# Side-chain swaps in a nanobody against an acyl carrier protein

A helical tryptophan, flanked by leucine and methionine and bordered by acidic side chains, marked this site on the acyl carrier protein of Novosphingobium sp. B1.

Target sequence: MTLPDYITRYLRNPLICPRQDRITDPLATWSDLGMHDGARDLARWEIAMLIEDETGCPMIADDVIEKWETLADVAEAAMWFEGVVV

Starting nanobody: QVQLVESGGGLVQAGGSLRLSCAASGSNFIIYLVGWYRQAPGKQRELVAVIKSDGGTKYADSVEGRSTISSDNAKNTVYLQLSSLKPEDTAVYYCNALLVLLGPILTLGEYWGQGTQVTVSS

Folding the sequences together gives this model.
């Protein structure tokens, strides 16, 4: 699993991810990271905003973001959007 | 004790506009992130718009181009302006806030409002 630095910096905030020991597990879900129930939806959107800002992608669609359940899903998405825009 | 109070809902004709407000009352917190959700009868709750403390925003596909989320940090209030309203926008709108609670140790608290009804008639 290879997360971009800008996503790793987001996850390294223990206010956002209380389970800092889990941020290197590709199968970790939002719940495994210790996120609040509402924060899980917001985390997907916040990560989407980070990817959009970094890659210049104009807008990641809702139905794409809804599929992100694990850190591996996020890593795969970041790699895909970096490849498409570069 | 933090409380979120929504207001600004009501009945409006298609093509009209409304401004929803979410006011956070209380002390010793910083707004980290606020999201507006909506839930129509018989449907699942969906995220409509988000604003981060740094001013970054994102909108659901269904309201992109017809909505603006903004904040007044002096009043601890977040606004959702909805325009070109459609009957499909009929729902109860909820604000959800993630707040950094200031204390001996910083923590993140999650709060929900009670909801405000928006009804768009054709």
């Amino acid at each position: 699993m290879t997360l971009p630095d800008y996503i790793t910096r987001y996850l390294r905030n223990p206010l956002i991810c209380p389970r800092q020991d889990r941020i290197t597990d590709p199968l970790a879900t939002w719940s495994d990271l210790g996120m609040h129930d509402g924060a899980r939806d917001l985390a997907r959107w916040e990560i989407a905003m980070l990817i959009e800002d970094e890659t210049g992608c104009p807008m990641i669609a809702d139905d794409v973001i809804e599929k992100w359940e694990t850190l591996a899903d996020v890593a795969e998405a970041a790699m895909w959007f970096e490849g498409v825009v570069v | 004790q933090v409380q979120l109070v929504e207001s600004g809902g009501g009945l409006v004709q298609a093509g009209g506009s409304l401004r929803l407000s979410c006011a956070a009352s209380g002390s010793n917190f910083i707004i980290y992130l606020v999201g507006w959700y909506r839930q129509a009868p018989g449907k699942q709750r969906e995220l409509v718009a988000v604003i981060k403390s740094d001013g970054g925003t994102k909108y659901a596909d269904s309201v992109e181009g017809r909505s603006t989320i903004s904040s007044d940090n002096a009043k601890n209030t977040v606004y959702l302006q909805l325009s070109s309203l459609k009957p499909e926008d009929t729902a109860v709108y909820y604000c959800n806030a993630l707040l950094v609670l200031l204390g001996p140790i910083l923590t993140l608290g999650e709060y929900w409002g009670q909801g405000t009804q928006v009804t768009v008639s054709s």

All structures and binding changes came from a computer model judging predicted interfaces, not from measurements. Numbering runs sequentially along each chain rather than by an antibody scheme.

Initially, the nanobody's Leu47, Val50, Lys58 and Ala60 surrounded the target's Trp45. Each trial altered the nanobody and was compared with the reference, the best design up to that point.

## Trial 1: L108Y/E110V

In CDR3, Leu108 lay against the target's Leu15 and made a backbone hydrogen bond to His36, while Glu110 touched His36 and hydrogen-bonded to the Gly38 backbone. Predicted binding was greatly reduced, and no reliable complex emerged. Tyrosine's bulk or the loss of glutamate's polar group could have been responsible.

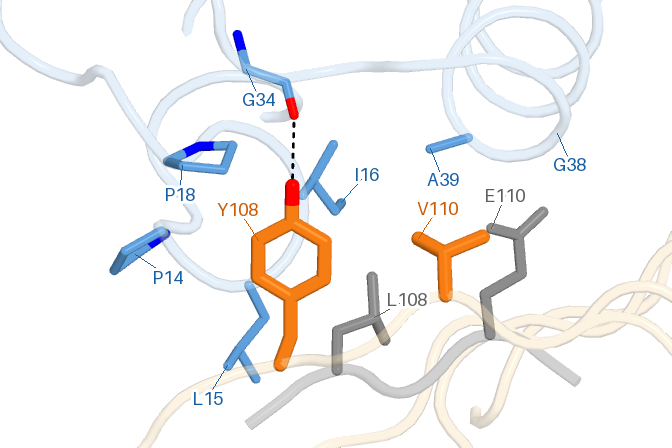
L108Y/E110V near the target's Leu15 and Gly38, with old side chains gray, new ones orange and target residues blue. Here and below, any dashes link polar atoms that lie close in one sampled model; only those that persist from model to model count as bonds in the text.

## Trial 2: Y32R/L33I/G56R/L108A

In CDR1, Tyr32 touched the target's Ile16 and hydrogen-bonded to Glu46, and Leu33 rested on Leu42 and Glu46. Gly56 in CDR2 grazed the target's Met49, and Leu108 met Leu15. Predicted binding was improved, and all four swaps entered the reference.

Arg32 formed a salt bridge with the target's Glu46, apparently displacing the nanobody's Lys52, and hydrogen-bonded to Tyr10 and the Leu15 backbone. Arg56 reached the target's Met49 and Asp53. Ile33 kept leucine's contacts, while Ala108 receded. Positive charge plausibly suited this acidic helix, but no swap could be credited alone.

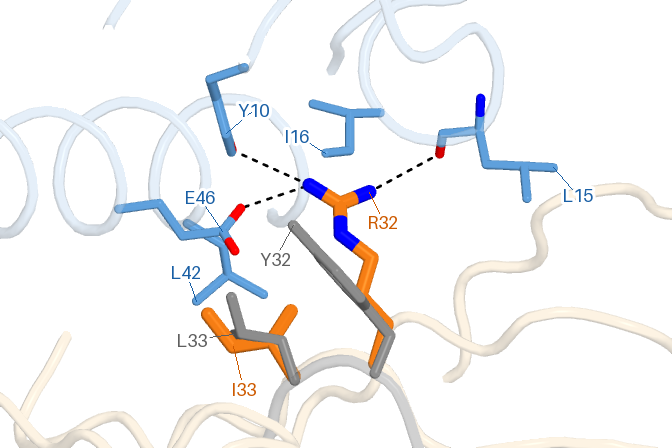
Y32R/L33I with the target's Tyr10, Leu15, Ile16, Leu42 and Glu46.

## Trial 3: R32Y/R56G/L106D/A108L

Three reversions removed the arginines paired with the target's Glu46 and Asp53 and restored Leu108. Aspartate replaced Leu106, which lay on the target's Leu15. Predicted binding was essentially unchanged, so the reference stayed.

Asp106 only brushed the target's Leu15, Leu108 leaned on it again, and Lys52 recovered its salt bridge to Glu46. The earlier gain may have owed something to the retained Ile33, or Asp106 may have offset the reversions.

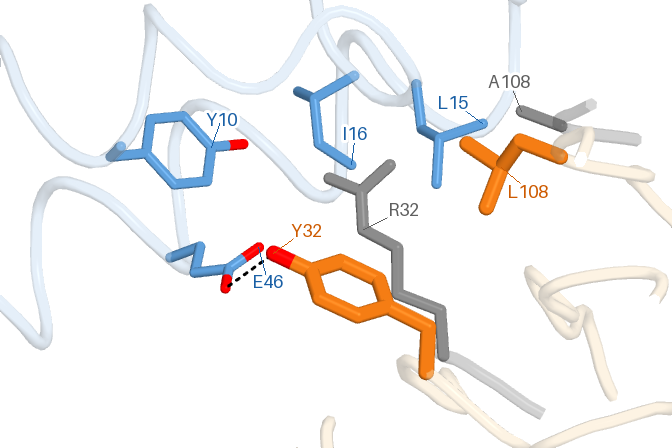
R32Y/A108L with the target's Tyr10, Leu15, Ile16 and Glu46.

## Trial 4: G35D/K58R

Gly35 in CDR1 skimmed the target's Leu42. Lys58 in CDR2 lay across the target's Trp45, Ala48 and Met49, bonding to Glu52 and the Ile60 backbone. The pair was predicted to diminish binding sharply, leaving no dependable pose. Arginine conserved the charge, so an acid crowded beside the target's leucine seemed the likelier problem.

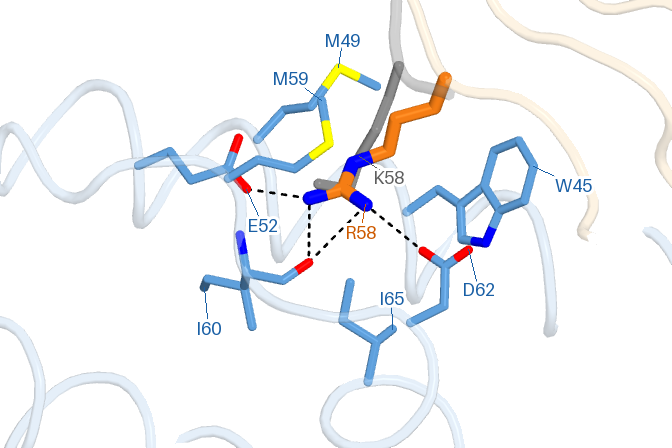
K58R with the target's Trp45, Met49, Glu52, Ile60 and Asp62.

## Trial 5: R32W/R56S/K58R/L99I

Arg32, Arg56 and Lys58 had been paired with the target's Glu46, Asp53 and Glu52, respectively. Leu99 in CDR3 had no lasting contact. Predicted binding was reduced.

Trp32 kept only a hydrogen bond to the target's Glu46 and contact with Ile16, Ser56 lost Asp53, and Ile99 made no steady contact. Arg58 added a salt bridge to the target's Asp62, but framework Tyr37 lost its hydrogen bond to Asp41. Together, the losses probably outweighed the gains.

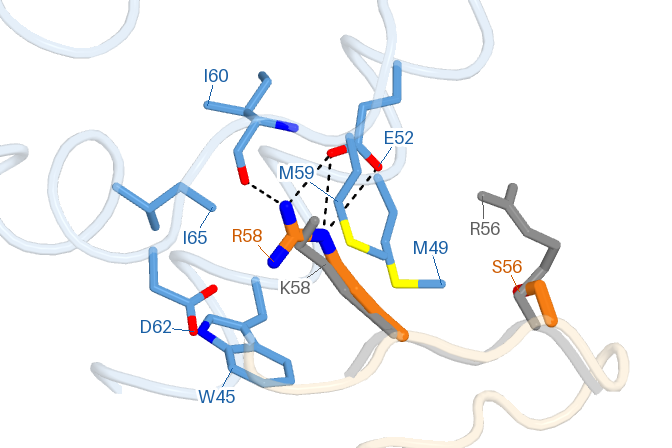
K58R/R56S with the target's Trp45, Met49, Glu52 and Asp62.

## Trial 6: V50M/N96Q

Val50 in CDR2 sat among the target's Leu42, Trp45 and Met49, and Asn96 in CDR3 just reached Gly38 and Leu42. Predicted binding held about level, and neither swap was kept.

Met50 still covered the target's Leu42 and Trp45, and Gln96 settled on Gly38. Hydrogen bonds to the target's Tyr10, Asp41 and Ile60 disappeared while Lys52 regained Glu46. Flexible methionine seemed to fit the hydrophobic patch without adding much.

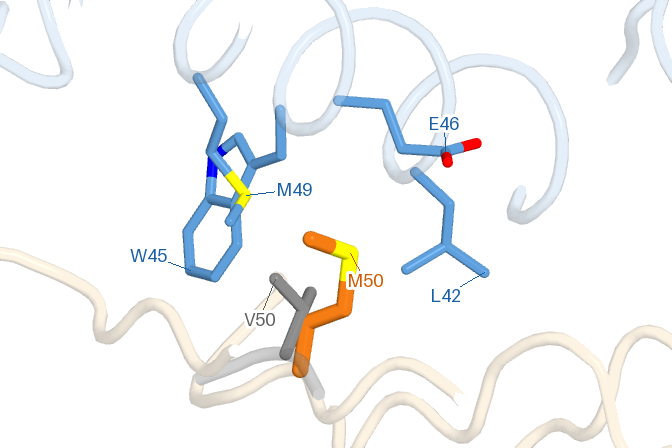
V50M with the target's Leu42, Trp45, Glu46 and Met49.

## Trial 7: G35P

Proline alone replaced Gly35, at the edge of the target's Leu42. Predicted binding was severely reduced, and the model found no trustworthy arrangement. Proline adds bulk and removes a backbone hydrogen-bond donor, either of which could have disturbed this part of the nanobody.

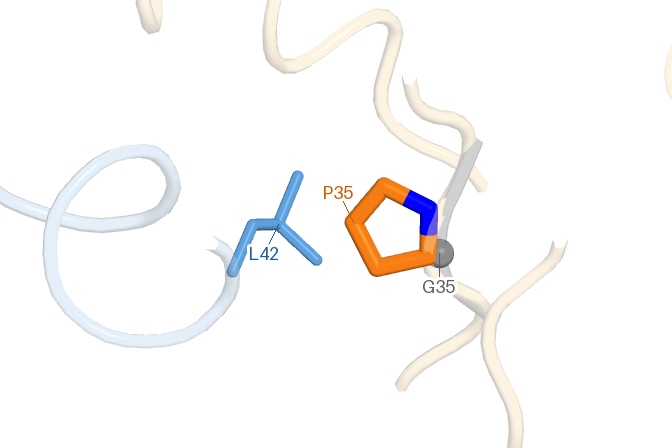
G35P laid onto the reference's pose, beside the target's Leu42.

## Trial 8: I33T

Ile33 rested on the target's Leu42 and Glu46. Threonine there was predicted to diminish binding greatly, with no credible complex. It is branched like isoleucine but shorter and polar, suggesting that the target's leucine needed a substantial hydrophobic partner.

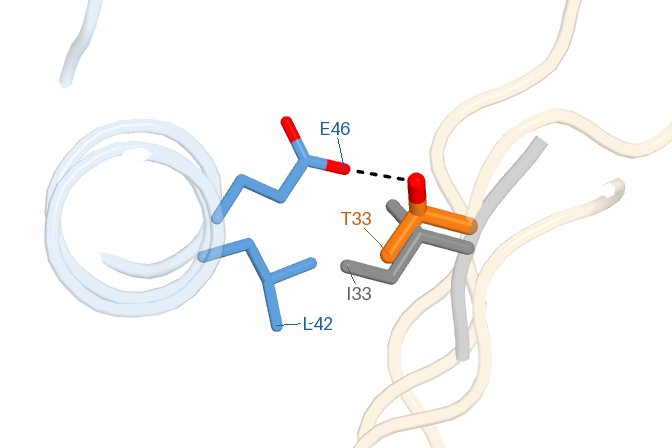
I33T with the target's Leu42 and Glu46.

## Trial 9: G35R/V50L

Both Gly35 and Val50 faced the target's Leu42, with Val50 also meeting Trp45 and Met49. Predicted binding was heavily reduced, and the placement became uncertain. Because position 50 had accepted methionine, the long, charged Arg35 was the stronger suspect, although leucine was not tested alone.

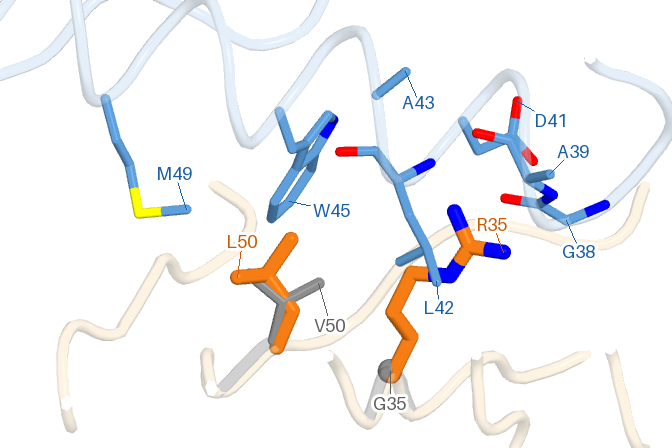
G35R/V50L laid onto the reference's pose, near the target's Leu42, Trp45 and Met49.

## Trial 10: R56H

Arg56 lay on the target's Met49 and formed a salt bridge with Asp53. With histidine there, predicted binding was improved, and this design became the reference.

His56 hardly reached the target's Asp53, so its own contacts did not explain the gain. Elsewhere, Lys52 regained the target's Glu46, Ala60 returned to Trp45 and Ala108 met Leu15, while Arg32 let go of Tyr10. The interface may have settled differently, though similar shifts had occurred before without benefit.

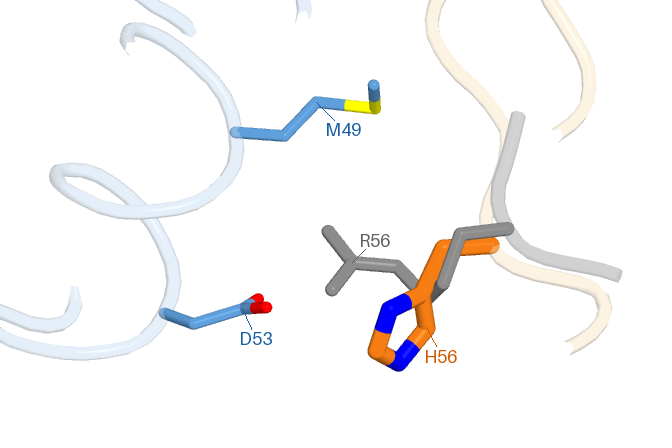
R56H with the target's Met49 and Asp53.

## Trial 11: G35R/L98V/L106I/E110W

Gly35 bordered the target's Leu42. In CDR3, Leu98 covered the target's Ala39 and Leu42, Leu106 touched Leu15, and Glu110 bonded to the Gly38 backbone near the like-charged Asp37. The combination was predicted to diminish binding drastically and gave no reliable pose. Arg35 was again suspect, obscuring what the other swaps did.

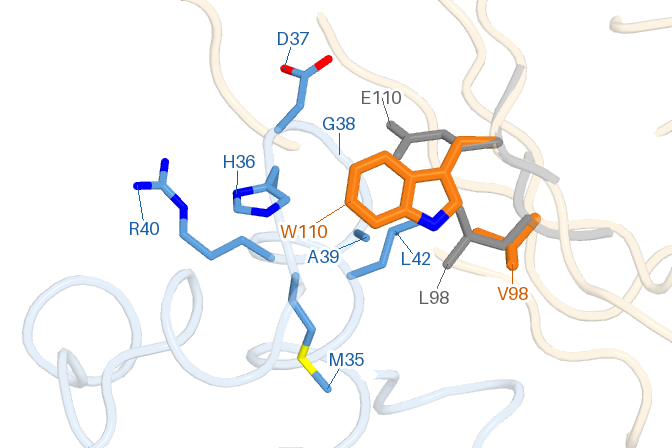
L98V/E110W laid onto the reference's pose, near the target's Asp37, Gly38, Ala39 and Leu42.

## Trial 12: V50K/K58R/Y59V/L106N

Val50 and Lys58 both contacted the target's Trp45 and Met49. The nanobody's Tyr59 brushed the target's Trp45, Met59 and Asp62, and Leu106 met Leu15. Predicted binding was much reduced, with no convincing complex. Burying the charge of Lys50 in the hydrophobic patch was a plausible cause, though not an isolated one.

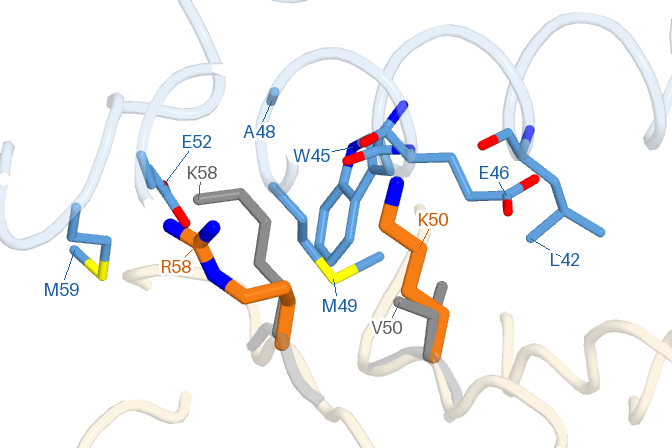
V50K/K58R laid onto the reference's pose, near the target's Leu42, Trp45, Met49 and Glu52.

## Trial 13: G35S

Serine added a small polar side chain at Gly35, next to the target's Leu42. Predicted binding was strongly reduced, and the pose could not be trusted. Every replacement here had fared alike, suggesting either no room for a side chain or a need for glycine's backbone freedom.

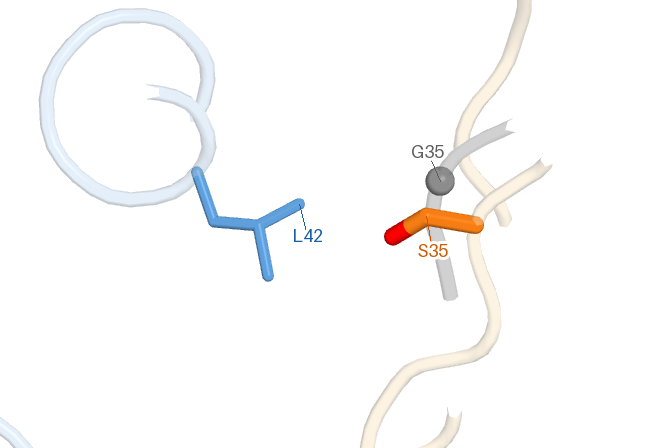
G35S beside the target's Leu42.

## Trial 14: H56R/L106E

His56 made glancing contact with the target's Asp53, and Leu106 lay on Leu15. These swaps were predicted to boost binding, and both joined the reference.

Arg56 covered the target's Met49 and now formed salt bridges with both Glu52 and Asp53. Glu106 scarcely touched the target's Leu15. Since the design differed from that of trial 2 only at position 106, glutamate appeared to help, perhaps indirectly, as its own contacts offered no explanation.

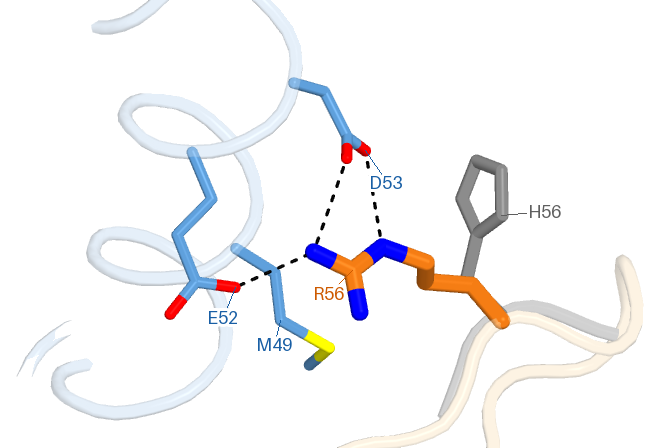
H56R with the target's Met49, Glu52 and Asp53.

## Trial 15: L98P

Leu98 spanned the target's Ala39 and Leu42. Predicted binding was greatly reduced by proline.

Pro98 kept the target's Leu42 but lost Ala39. Farther away, the bonds from Tyr37, Arg56 and Lys58 to the target's Asp41, Glu52 and Ile60, respectively, vanished. The short, rigid ring probably altered the base of CDR3 and shifted the whole interface.

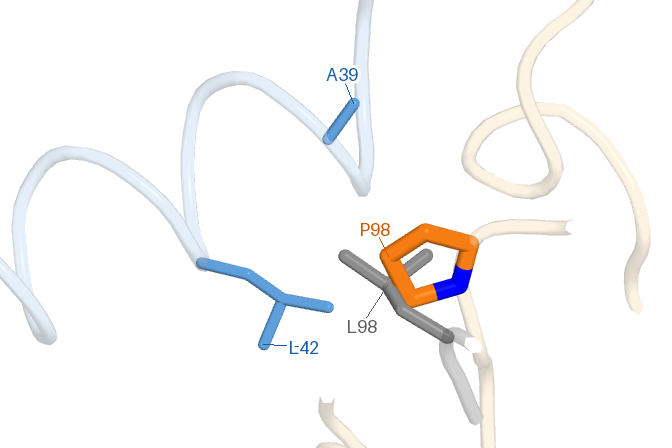
L98P with the target's Ala39 and Leu42.

## Trial 16: K58R/L101E

Lys58 crossed the target's Trp45 and Met49 and bonded to Glu52 and the Ile60 backbone. Leu101 in CDR3 had no persistent partner. Predicted binding was about the same, and the reference stood.

Arg58 preserved those contacts and added the target's Met59 and a salt bridge to Asp62, while Glu101 remained unengaged. Either long, basic side chain seemed to serve, making Arg58 an unlikely cause of the earlier losses.

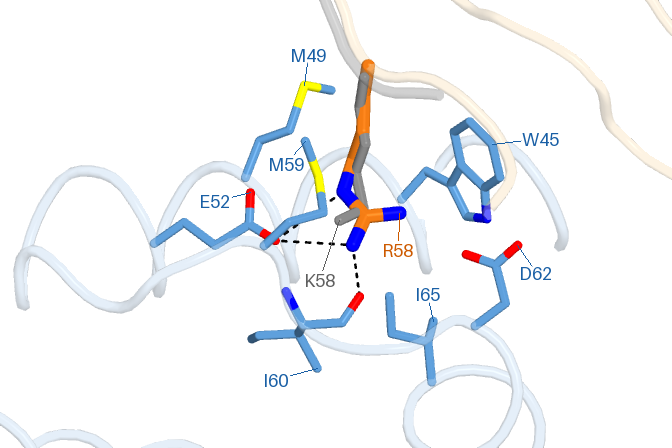
K58R with the target's Trp45, Met49, Glu52, Met59, Ile60 and Asp62.

## Trial 17: R32W/A108L

Arg32 touched the target's Ile16 and paired with Glu46, and Ala108 sat against Leu15. The larger hydrophobic residues were predicted to diminish binding.

Trp32 exchanged the salt bridge for a hydrogen bond, while Leu108 reached the target's Leu15 and Ile16. Tyrosine at 32 had been tolerated alongside Leu108, so tryptophan's size or shape may have mattered as well as the lost charge.

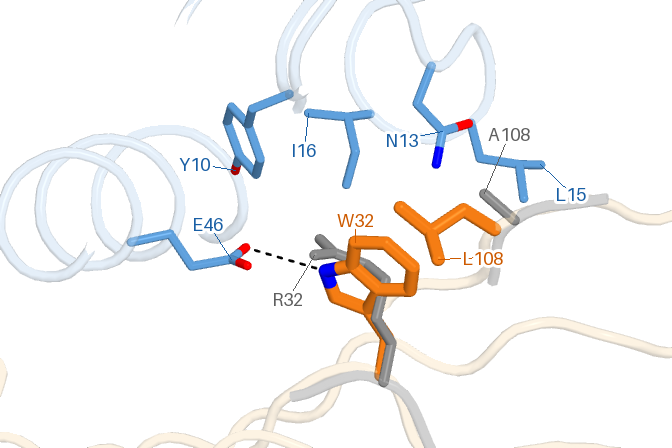
R32W/A108L with the target's Leu15, Ile16 and Glu46.

## Trial 18: R56G/V100I/A108L/E110A

Arg56 bridged the target's Glu52 and Asp53, Val100 and Ala108 both touched Leu15, and Glu110 bonded to the Gly38 backbone. Predicted binding was sharply reduced.

Gly56 gave up its position's salt bridges, Ala110 lacked the hydrogen bond, and Lys52 lost its bridge to the target's Glu46. Ile100 stayed on the target's Leu15, which Leu108 only grazed. As Gly56 and Leu108 had been tolerated in trial 3, losing Glu110 may have contributed most.

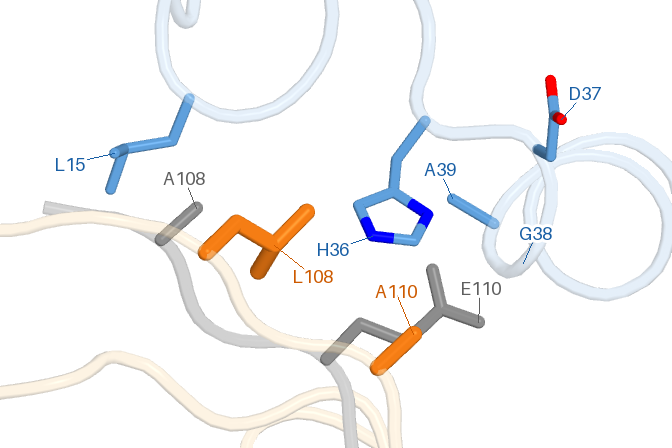
A108L/E110A with the target's Leu15, His36, Asp37 and Gly38.

## What the target wanted from a binder

The best design came from trial 14 and carried Y32R/L33I/G56R/L106E/L108A. Its predicted binding was greatly improved over the start, and its interface was modelled with confidence.

Final nanobody: QVQLVESGGGLVQAGGSLRLSCAASGSNFIIRIVGWYRQAPGKQRELVAVIKSDGRTKYADSVEGRSTISSDNAKNTVYLQLSSLKPEDTAVYYCNALLVLLGPIETAGEYWGQGTQVTVSS

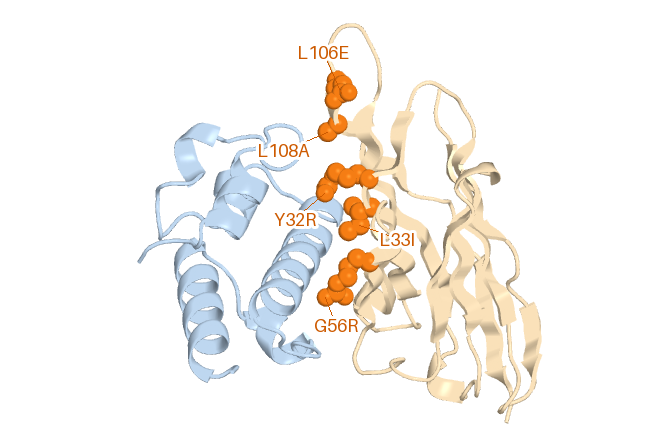
The final complex, with the target pale blue, the nanobody pale orange and side chains that differ from the start as orange spheres.

The predictions favored hydrophobic cover for the target's Leu42, Trp45 and Met49, supplied by the nanobody's Ile33, Leu47, Val50 and Leu98. Around that patch, they favored long, basic side chains: Arg32 and Lys52 for the target's Glu46, Arg56 for Glu52 and Asp53, and lysine or arginine at 58 for Glu52. Extra salt bridges did not guarantee a gain, and position 56 also did well with histidine.

The best design kept hydrogen bonds from Tyr37 to the target's Asp41 and from Glu110 to the Gly38 backbone. Near the target's Leu15, alanine sufficed at 108, and glutamate was preferred at 106.

The predictions argued most clearly against replacing Gly35, putting threonine at 33 or putting proline at 98. With less certainty, because those swaps came in groups, they also disfavored a charge at 50, tryptophan at 32 and the loss of Glu110.